Researcher: A tryptophan sits in a loop of TonB, the energy transducer from Bacteroidales, at the site facing this nanobody. Here are the sequences.

Target: MPALMKWLSTNLKYPEEAAKNDVQGRVVVKFIVDKDGSVRDATVVKGVDKELDKEAIRLVMSMPKWVPAKVNEQVVASYFNLPVTFKITAPENESTTTKQ

Starting nanobody: QVQLVESGGGSVQPGGSLRLSCVVSGYSVSEAFPGWFRQVPGKGLEWVSGILDGYGYTYYADSVKGRFTISQDNAKNTVYLQMNSLKPEDTAMYYCAAVGYDEDRDVMENYWGKGTQVTVSS

A model of the two together, with the target as the first chain:
């Protein structure tokens, strides 16, 4: 698993009410990486649910510092669209295997 | 000394097709979050497409969905953008970018190419 995907899955905090109601999906978050490597202006451009959208923004805003982008040897601000996946896995300890 | 080098741009008539390539060196695309961006002169960067986690999950801006296809070849460390049914509004400088996470330094890394021009006109 790529390190970025591992970071996302490890730091995602599934909202309790959304998990209780089996609310799943992918939230697409747009954000800016500024010239100093800071993340700002995180907004949902494709939402799923109020609680999932809120957590996706929190997750993006909690990312570690970025090494700023360079274009033609110049540090530039850049923006990204990042899909954040919310998926509820089958209950463990019944018939669920974590392999696969 | 990560480098991304785009190629495959050019001029084409509306309805035509182009295939962009982005060769990555100094970093593995299988460990990155590659994507394509574009910029019309005098305007900001617009995100076009990305590929998540090397498992082949692809996602697209609404303006290109159904017409563009992103892919990657890990053995060649290369990212592609197949652009079909091109329109004059697709005219832009296209940039390849990749995002990685360095666990040891706890930082996100953001790598960009120099761009390749795509021009769609009669």

What surrounds that tryptophan?

Modeller: All structures and binding outcomes here are computed predictions, with nothing measured. Numbering runs sequentially along each chain, without an antibody scheme. The nanobody's CDR3 covers target Trp66 and reaches the helix bearing Leu4 and Trp7. CDR1, CDR2 and the framework meet the target strand running from Ser78 to Pro83.

Researcher: What do the CDR3 replacements M108D and N110W do together?

Modeller: The variant ranks far lower, with no reliable placement on the target. Binder Met108 originally nestles among target Leu4, Trp7, Met63, Pro64 and Trp66, while Asn110 meets Trp66, Ala69 and Phe80. Burying a charge at 108 or adding bulk at 110 could each be responsible.

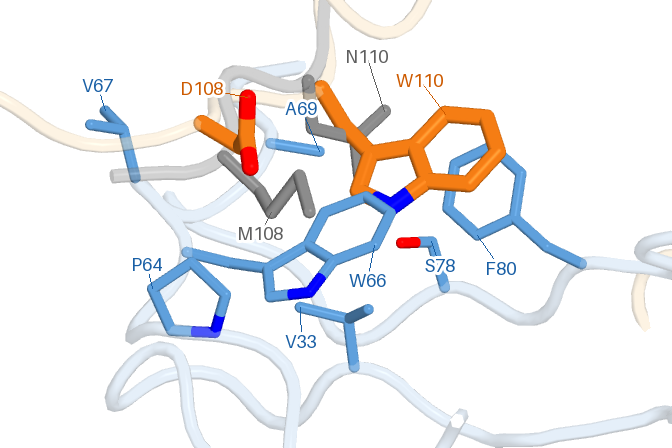
M108D and N110W laid onto the earlier pose near target Trp66 and Phe80, with old side chains gray, new ones orange and target residues blue. These views use one predicted model apiece and draw its polar contacts as dashes; the discussion ignores those that don't recur across predictions.

Researcher: And F33K in CDR1 with Y59V in CDR2?

Modeller: That ranks lower, and its binding position is uncertain. Binder Phe33 ordinarily touches target Leu4, Leu82 and Pro83, while Tyr59 rests on Pro83 and hydrogen-bonds to the Asn81 backbone. Both rings go at once, so neither can take the blame alone.

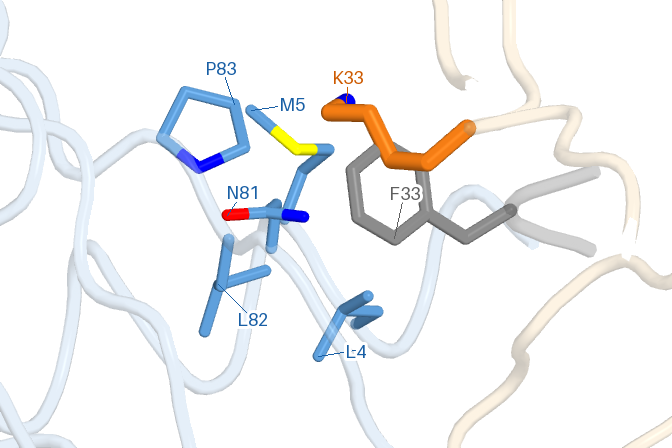
F33K near target Leu4, Leu82 and Pro83.

Researcher: How about L52I and Y57D, both in CDR2?

Modeller: The ranking is about the same. Binder Ile52 keeps leucine's contact with target Pro83 but loses Met5, and Asp57 gives up tyrosine's contacts with Arg26 and Pro83. New contacts from framework Leu45 to target Val71 and Val76 may compensate.

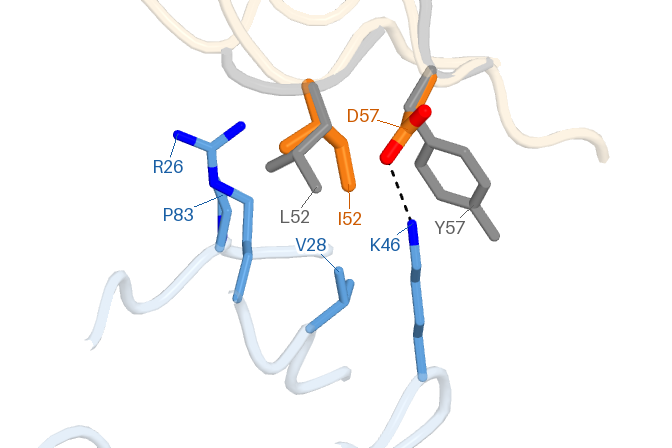
L52I and Y57D near target Arg26 and Pro83, with the old binder laid onto the new pose.

Researcher: And Y57D alone?

Modeller: It also ranks about level. Here the aspartate forms a salt bridge with target Arg26, apparently an even trade for the ring's contacts. Binder Tyr59 loses its hydrogen bond, as in the previous variant, so that bond seems dispensable. The starting nanobody remains the best design so far.

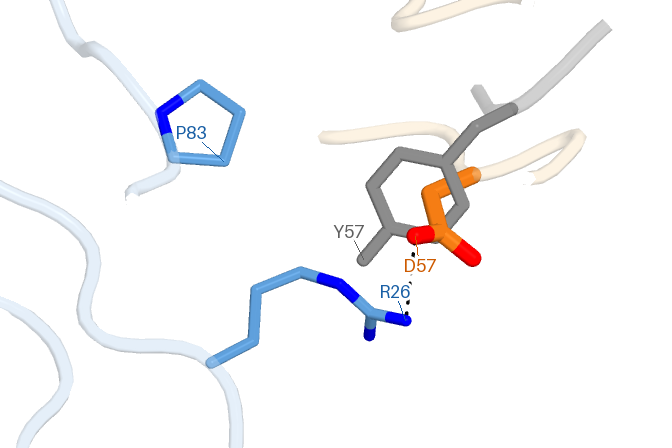
Y57D beside target Arg26 and Pro83.

Researcher: What happens with F33D?

Modeller: The rank hardly moves. The ring's hydrophobic contacts give way to a hydrogen bond with the backbone of target Met5. That suggests this position is exposed enough to accommodate a charge.

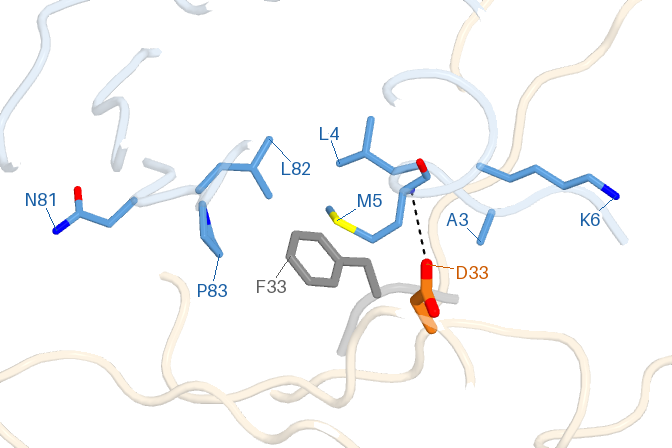
F33D near target Leu4, Met5 and Leu82.

Researcher: What about Y57F with N110T?

Modeller: This ranks higher and becomes the best design so far, so both replacements carry forward. Binder Phe57 keeps the contacts with target Arg26 and Pro83 without a hydroxyl. Thr110 only grazes Trp66 and Phe80, while binder Tyr27 gains target Met1 and Leu45 gains Val71 and Val76. The nanobody may sit better overall, but neither replacement can be credited separately.

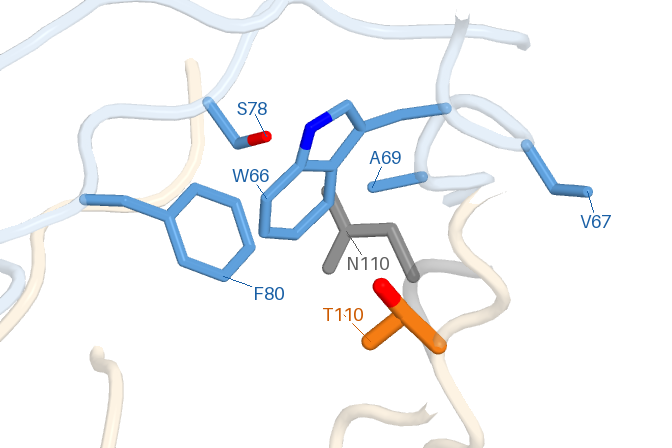
N110T near target Trp66, Ala69 and Phe80.

Researcher: How does F33A fare on that background?

Modeller: It ranks about the same. Alanine loses the ring's contacts with target Leu4, Met5, Leu82 and Pro83, while small gains appear elsewhere, including binder Thr110 against Trp66. The ring evidently contributes less than its contacts suggest.

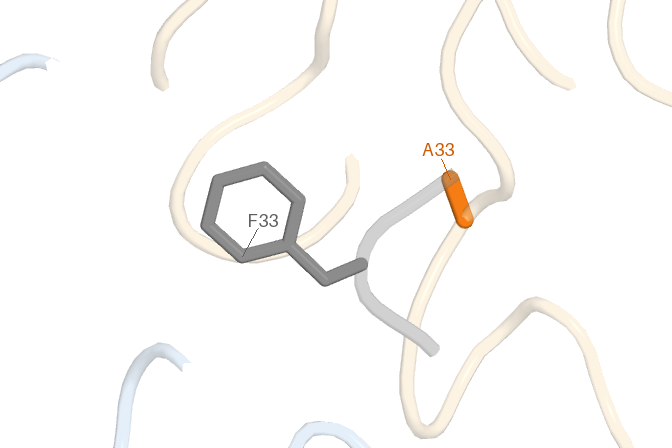
F33A with the old binder laid onto the new pose and no target residue close enough to draw.

Researcher: And F33R with F57L?

Modeller: The pair ranks lower. Binder Arg33 leaves the hydrophobic patch and just brushes target Met1, while Leu57 keeps Arg26 but loses Pro83. Since alanine is tolerated at 33, ring loss there seems an insufficient explanation. Arginine itself, the smaller residue at 57, or their combination may be responsible.

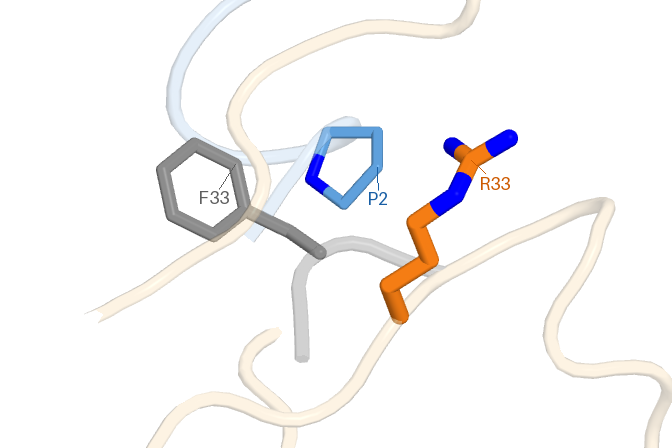
F33R near target Pro2, with the old binder laid onto the new pose.

Researcher: What does M108I do in CDR3?

Modeller: It ranks higher and joins the best design so far. Isoleucine keeps target Leu4, Met63 and Trp66, plus the backbone hydrogen bonds with Lys65 and Val67, but loses Trp7 and Pro64. Added contact therefore doesn't explain the gain. Its β-branched side chain may favor the extended backbone those bonds need, while staying hydrophobic.

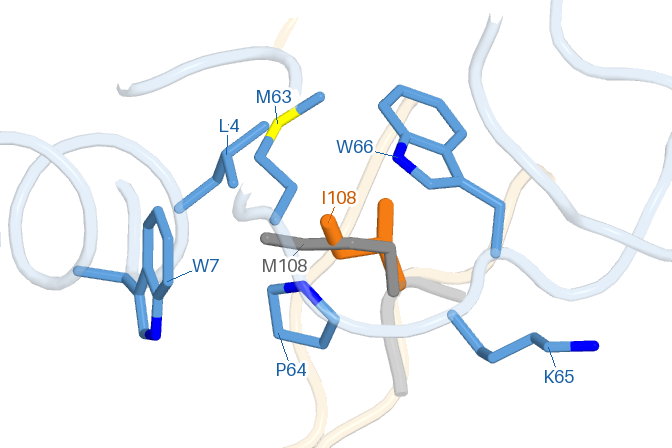
M108I among target Leu4, Met63 and Trp66.

Researcher: How do F33S and F57Q compare?

Modeller: Together they rank far lower. Binder Ser33 loses target Met5 and Leu82, and Gln57 only skims Arg26 and Thr85, where phenylalanine covers Arg26, Val28 and Pro83. Earlier variants tolerate losing either ring, so losing both may strip away too much hydrophobic cover.

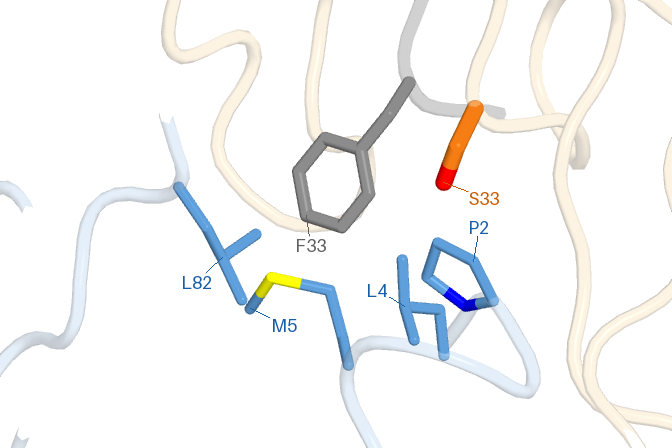
F33S near target Leu4, Met5 and Leu82.

Researcher: And E31S in CDR1?

Modeller: The ranking is essentially unchanged. Binder Glu31 only brushes the target's first residues, and serine has similarly faint contact with Pro2 and Ala3. The charge seems to matter little at this edge.

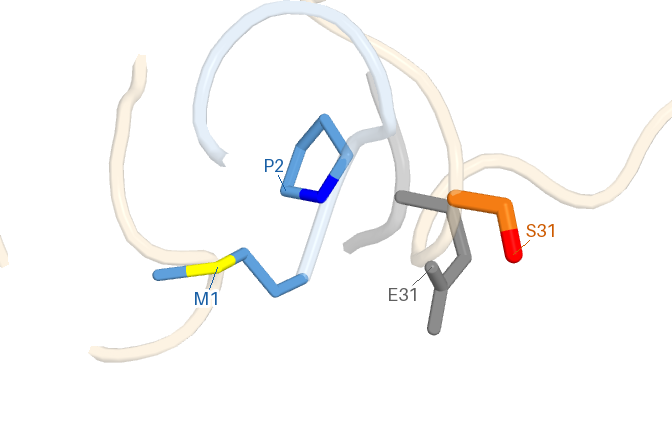
E31S near target Met1 and Pro2.

Researcher: What about E31R with I108T?

Modeller: This variant ranks far lower and has no dependable docked arrangement. Threonine keeps the branching but brings a hydroxyl into the hydrophobic pocket beside target Trp66. That is the likelier cause, given how peripheral binder position 31 is, though the charge reversal there isn't excluded.

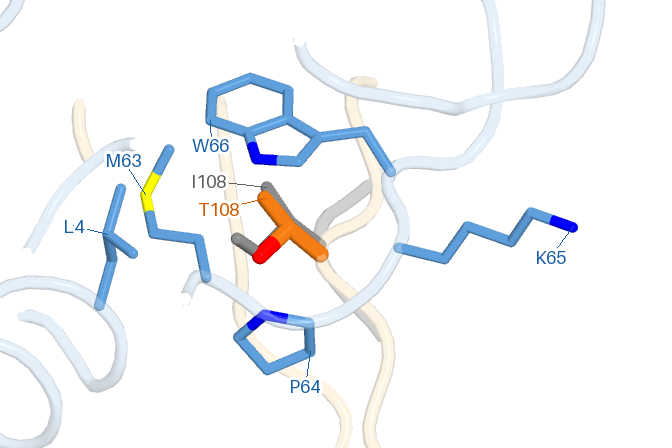
I108T near target Leu4, Met63 and Trp66.

Researcher: And Y55V in CDR2 with E109Q in CDR3?

Modeller: They rank higher, and both enter the best design so far. Binder Val55 lightly touches target Arg26, where tyrosine has no lasting contact, and Gln109 meets Val67 more loosely than glutamate does. Ile108 also loses target Leu4 and Met63. These contacts don't explain the improvement or show which replacement supplies it.

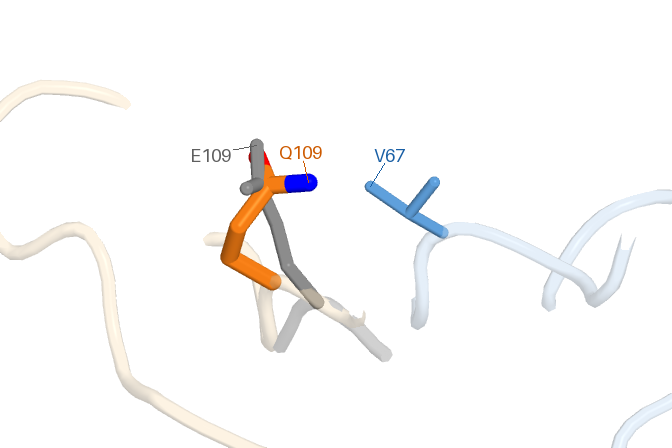
E109Q beside target Val67.

Researcher: What comes of Y59V with D106V?

Modeller: The result ranks far lower. Binder Val106 keeps aspartate's contact with target Pro64, but Val59 retains only Asn81, losing Val28, Pro83 and the hydrogen bond. Both variants containing Y59V rank lower, which suggests the ring matters, although neither isolates it.

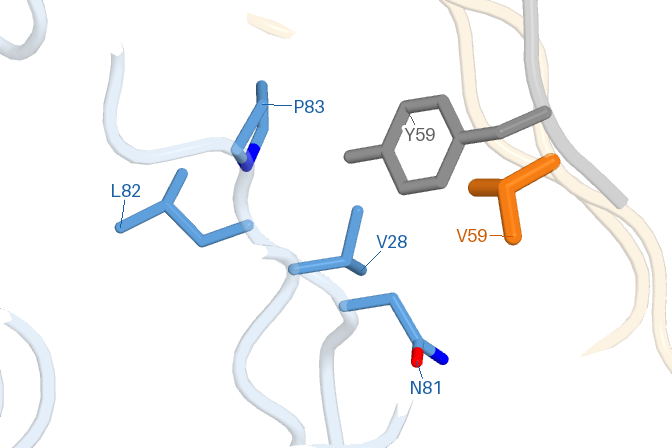
Y59V near target Val28, Asn81 and Pro83.

Researcher: How about E31D with F33Y?

Modeller: They rank about level. Binder Asp31 stays marginal, while Tyr33 keeps target Met5, Leu82 and Pro83 and adds Leu4. The extra contact brings no evident benefit, consistent with a permissive position.

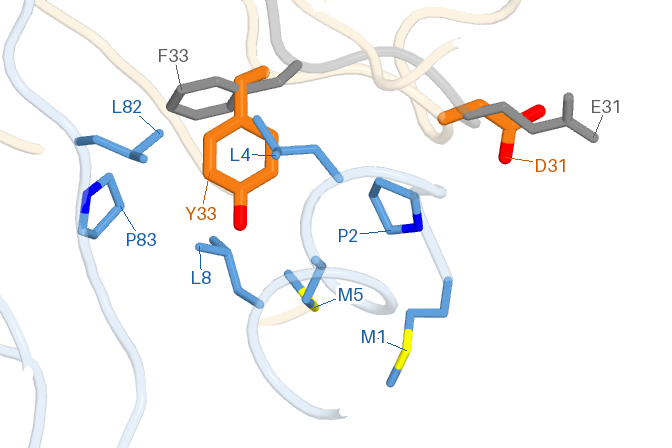
F33Y and E31D near target Pro2, Leu4, Met5 and Leu82.

Researcher: And E31V with Y101S in CDR3?

Modeller: That combination ranks far lower. Binder Tyr101 lies against target Ala3 and Trp7, whereas serine scarcely reaches Ala3. Binder Val99 also loses target Phe80, and Asp106 loses Pro64. Val31 remains peripheral, so I suspect the missing ring, which may brace CDR3 against the helix.

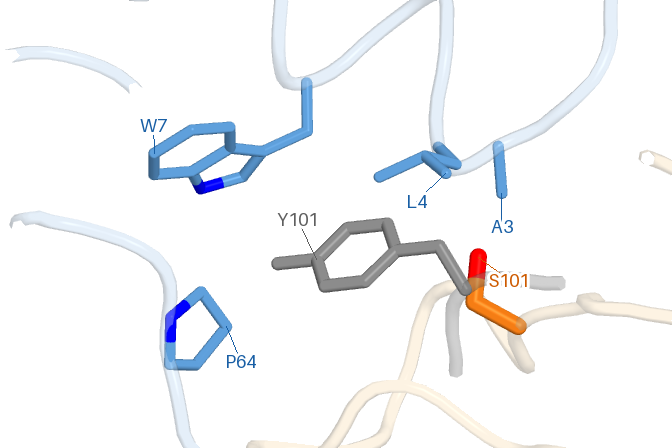
Y101S near target Ala3, Trp7 and Pro64.

Researcher: What does E31D do alone?

Modeller: It leaves the rank about where it is. The shorter acid makes the same glancing contacts with target Pro2 and Ala3, so the best design so far stands.

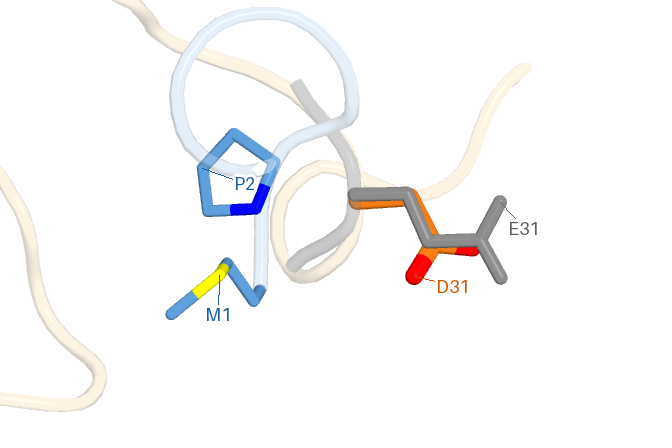
E31D near target Met1 and Pro2.

Researcher: And T110W?

Modeller: It ranks far lower. Tryptophan touches target Trp66, Pro68, Ala69 and Phe80, but threonine's hydrogen bond to the Val67 backbone disappears, and binder Trp112 loses Phe80. The large ring probably crowds this junction. It might also account for the earlier drop with N110W, leaving the effect of M108D unresolved.

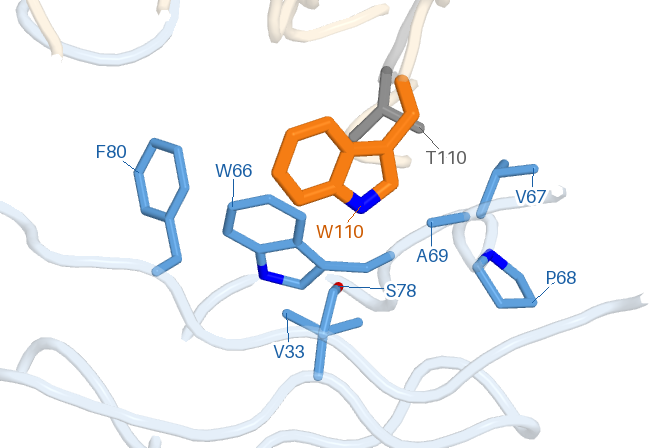
T110W among target Trp66, Val67, Ala69 and Phe80.

Researcher: Which design is best overall?

Modeller: The one carrying Y55V, Y57F, M108I, E109Q and N110T. It ranks far higher than the start, with a confidently predicted interface.

Final nanobody: QVQLVESGGGSVQPGGSLRLSCVVSGYSVSEAFPGWFRQVPGKGLEWVSGILDGVGFTYYADSVKGRFTISQDNAKNTVYLQMNSLKPEDTAMYYCAAVGYDEDRDVIQTYWGKGTQVTVSS

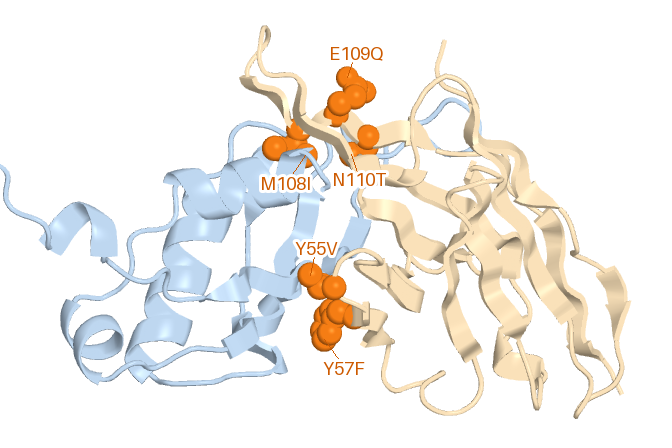
The final complex, with the target pale blue, the binder pale orange and side chains differing from the start as orange spheres.

Researcher: So what does this target want from a binder?

Modeller: The predictions favor hydrophobic cover around target Trp66, with backbone pairing to Lys65 and Val67. Isoleucine suits binder position 108, and a small polar residue such as threonine suits 110. Binder Val99, Phe37 and Trp112 cover target Phe80, though their importance is untested.

They also appear to favor tyrosine at binder 101 against target Trp7, and at 59 against Val28 and Pro83, with Phe57 alongside, although that evidence comes from paired replacements. Binder positions 31 and 33 accept several single replacements. The changes to avoid are tryptophan at 110 and, less certainly, polar residues at 108, shrinking either tyrosine, or removing the rings at 33 and 57 together.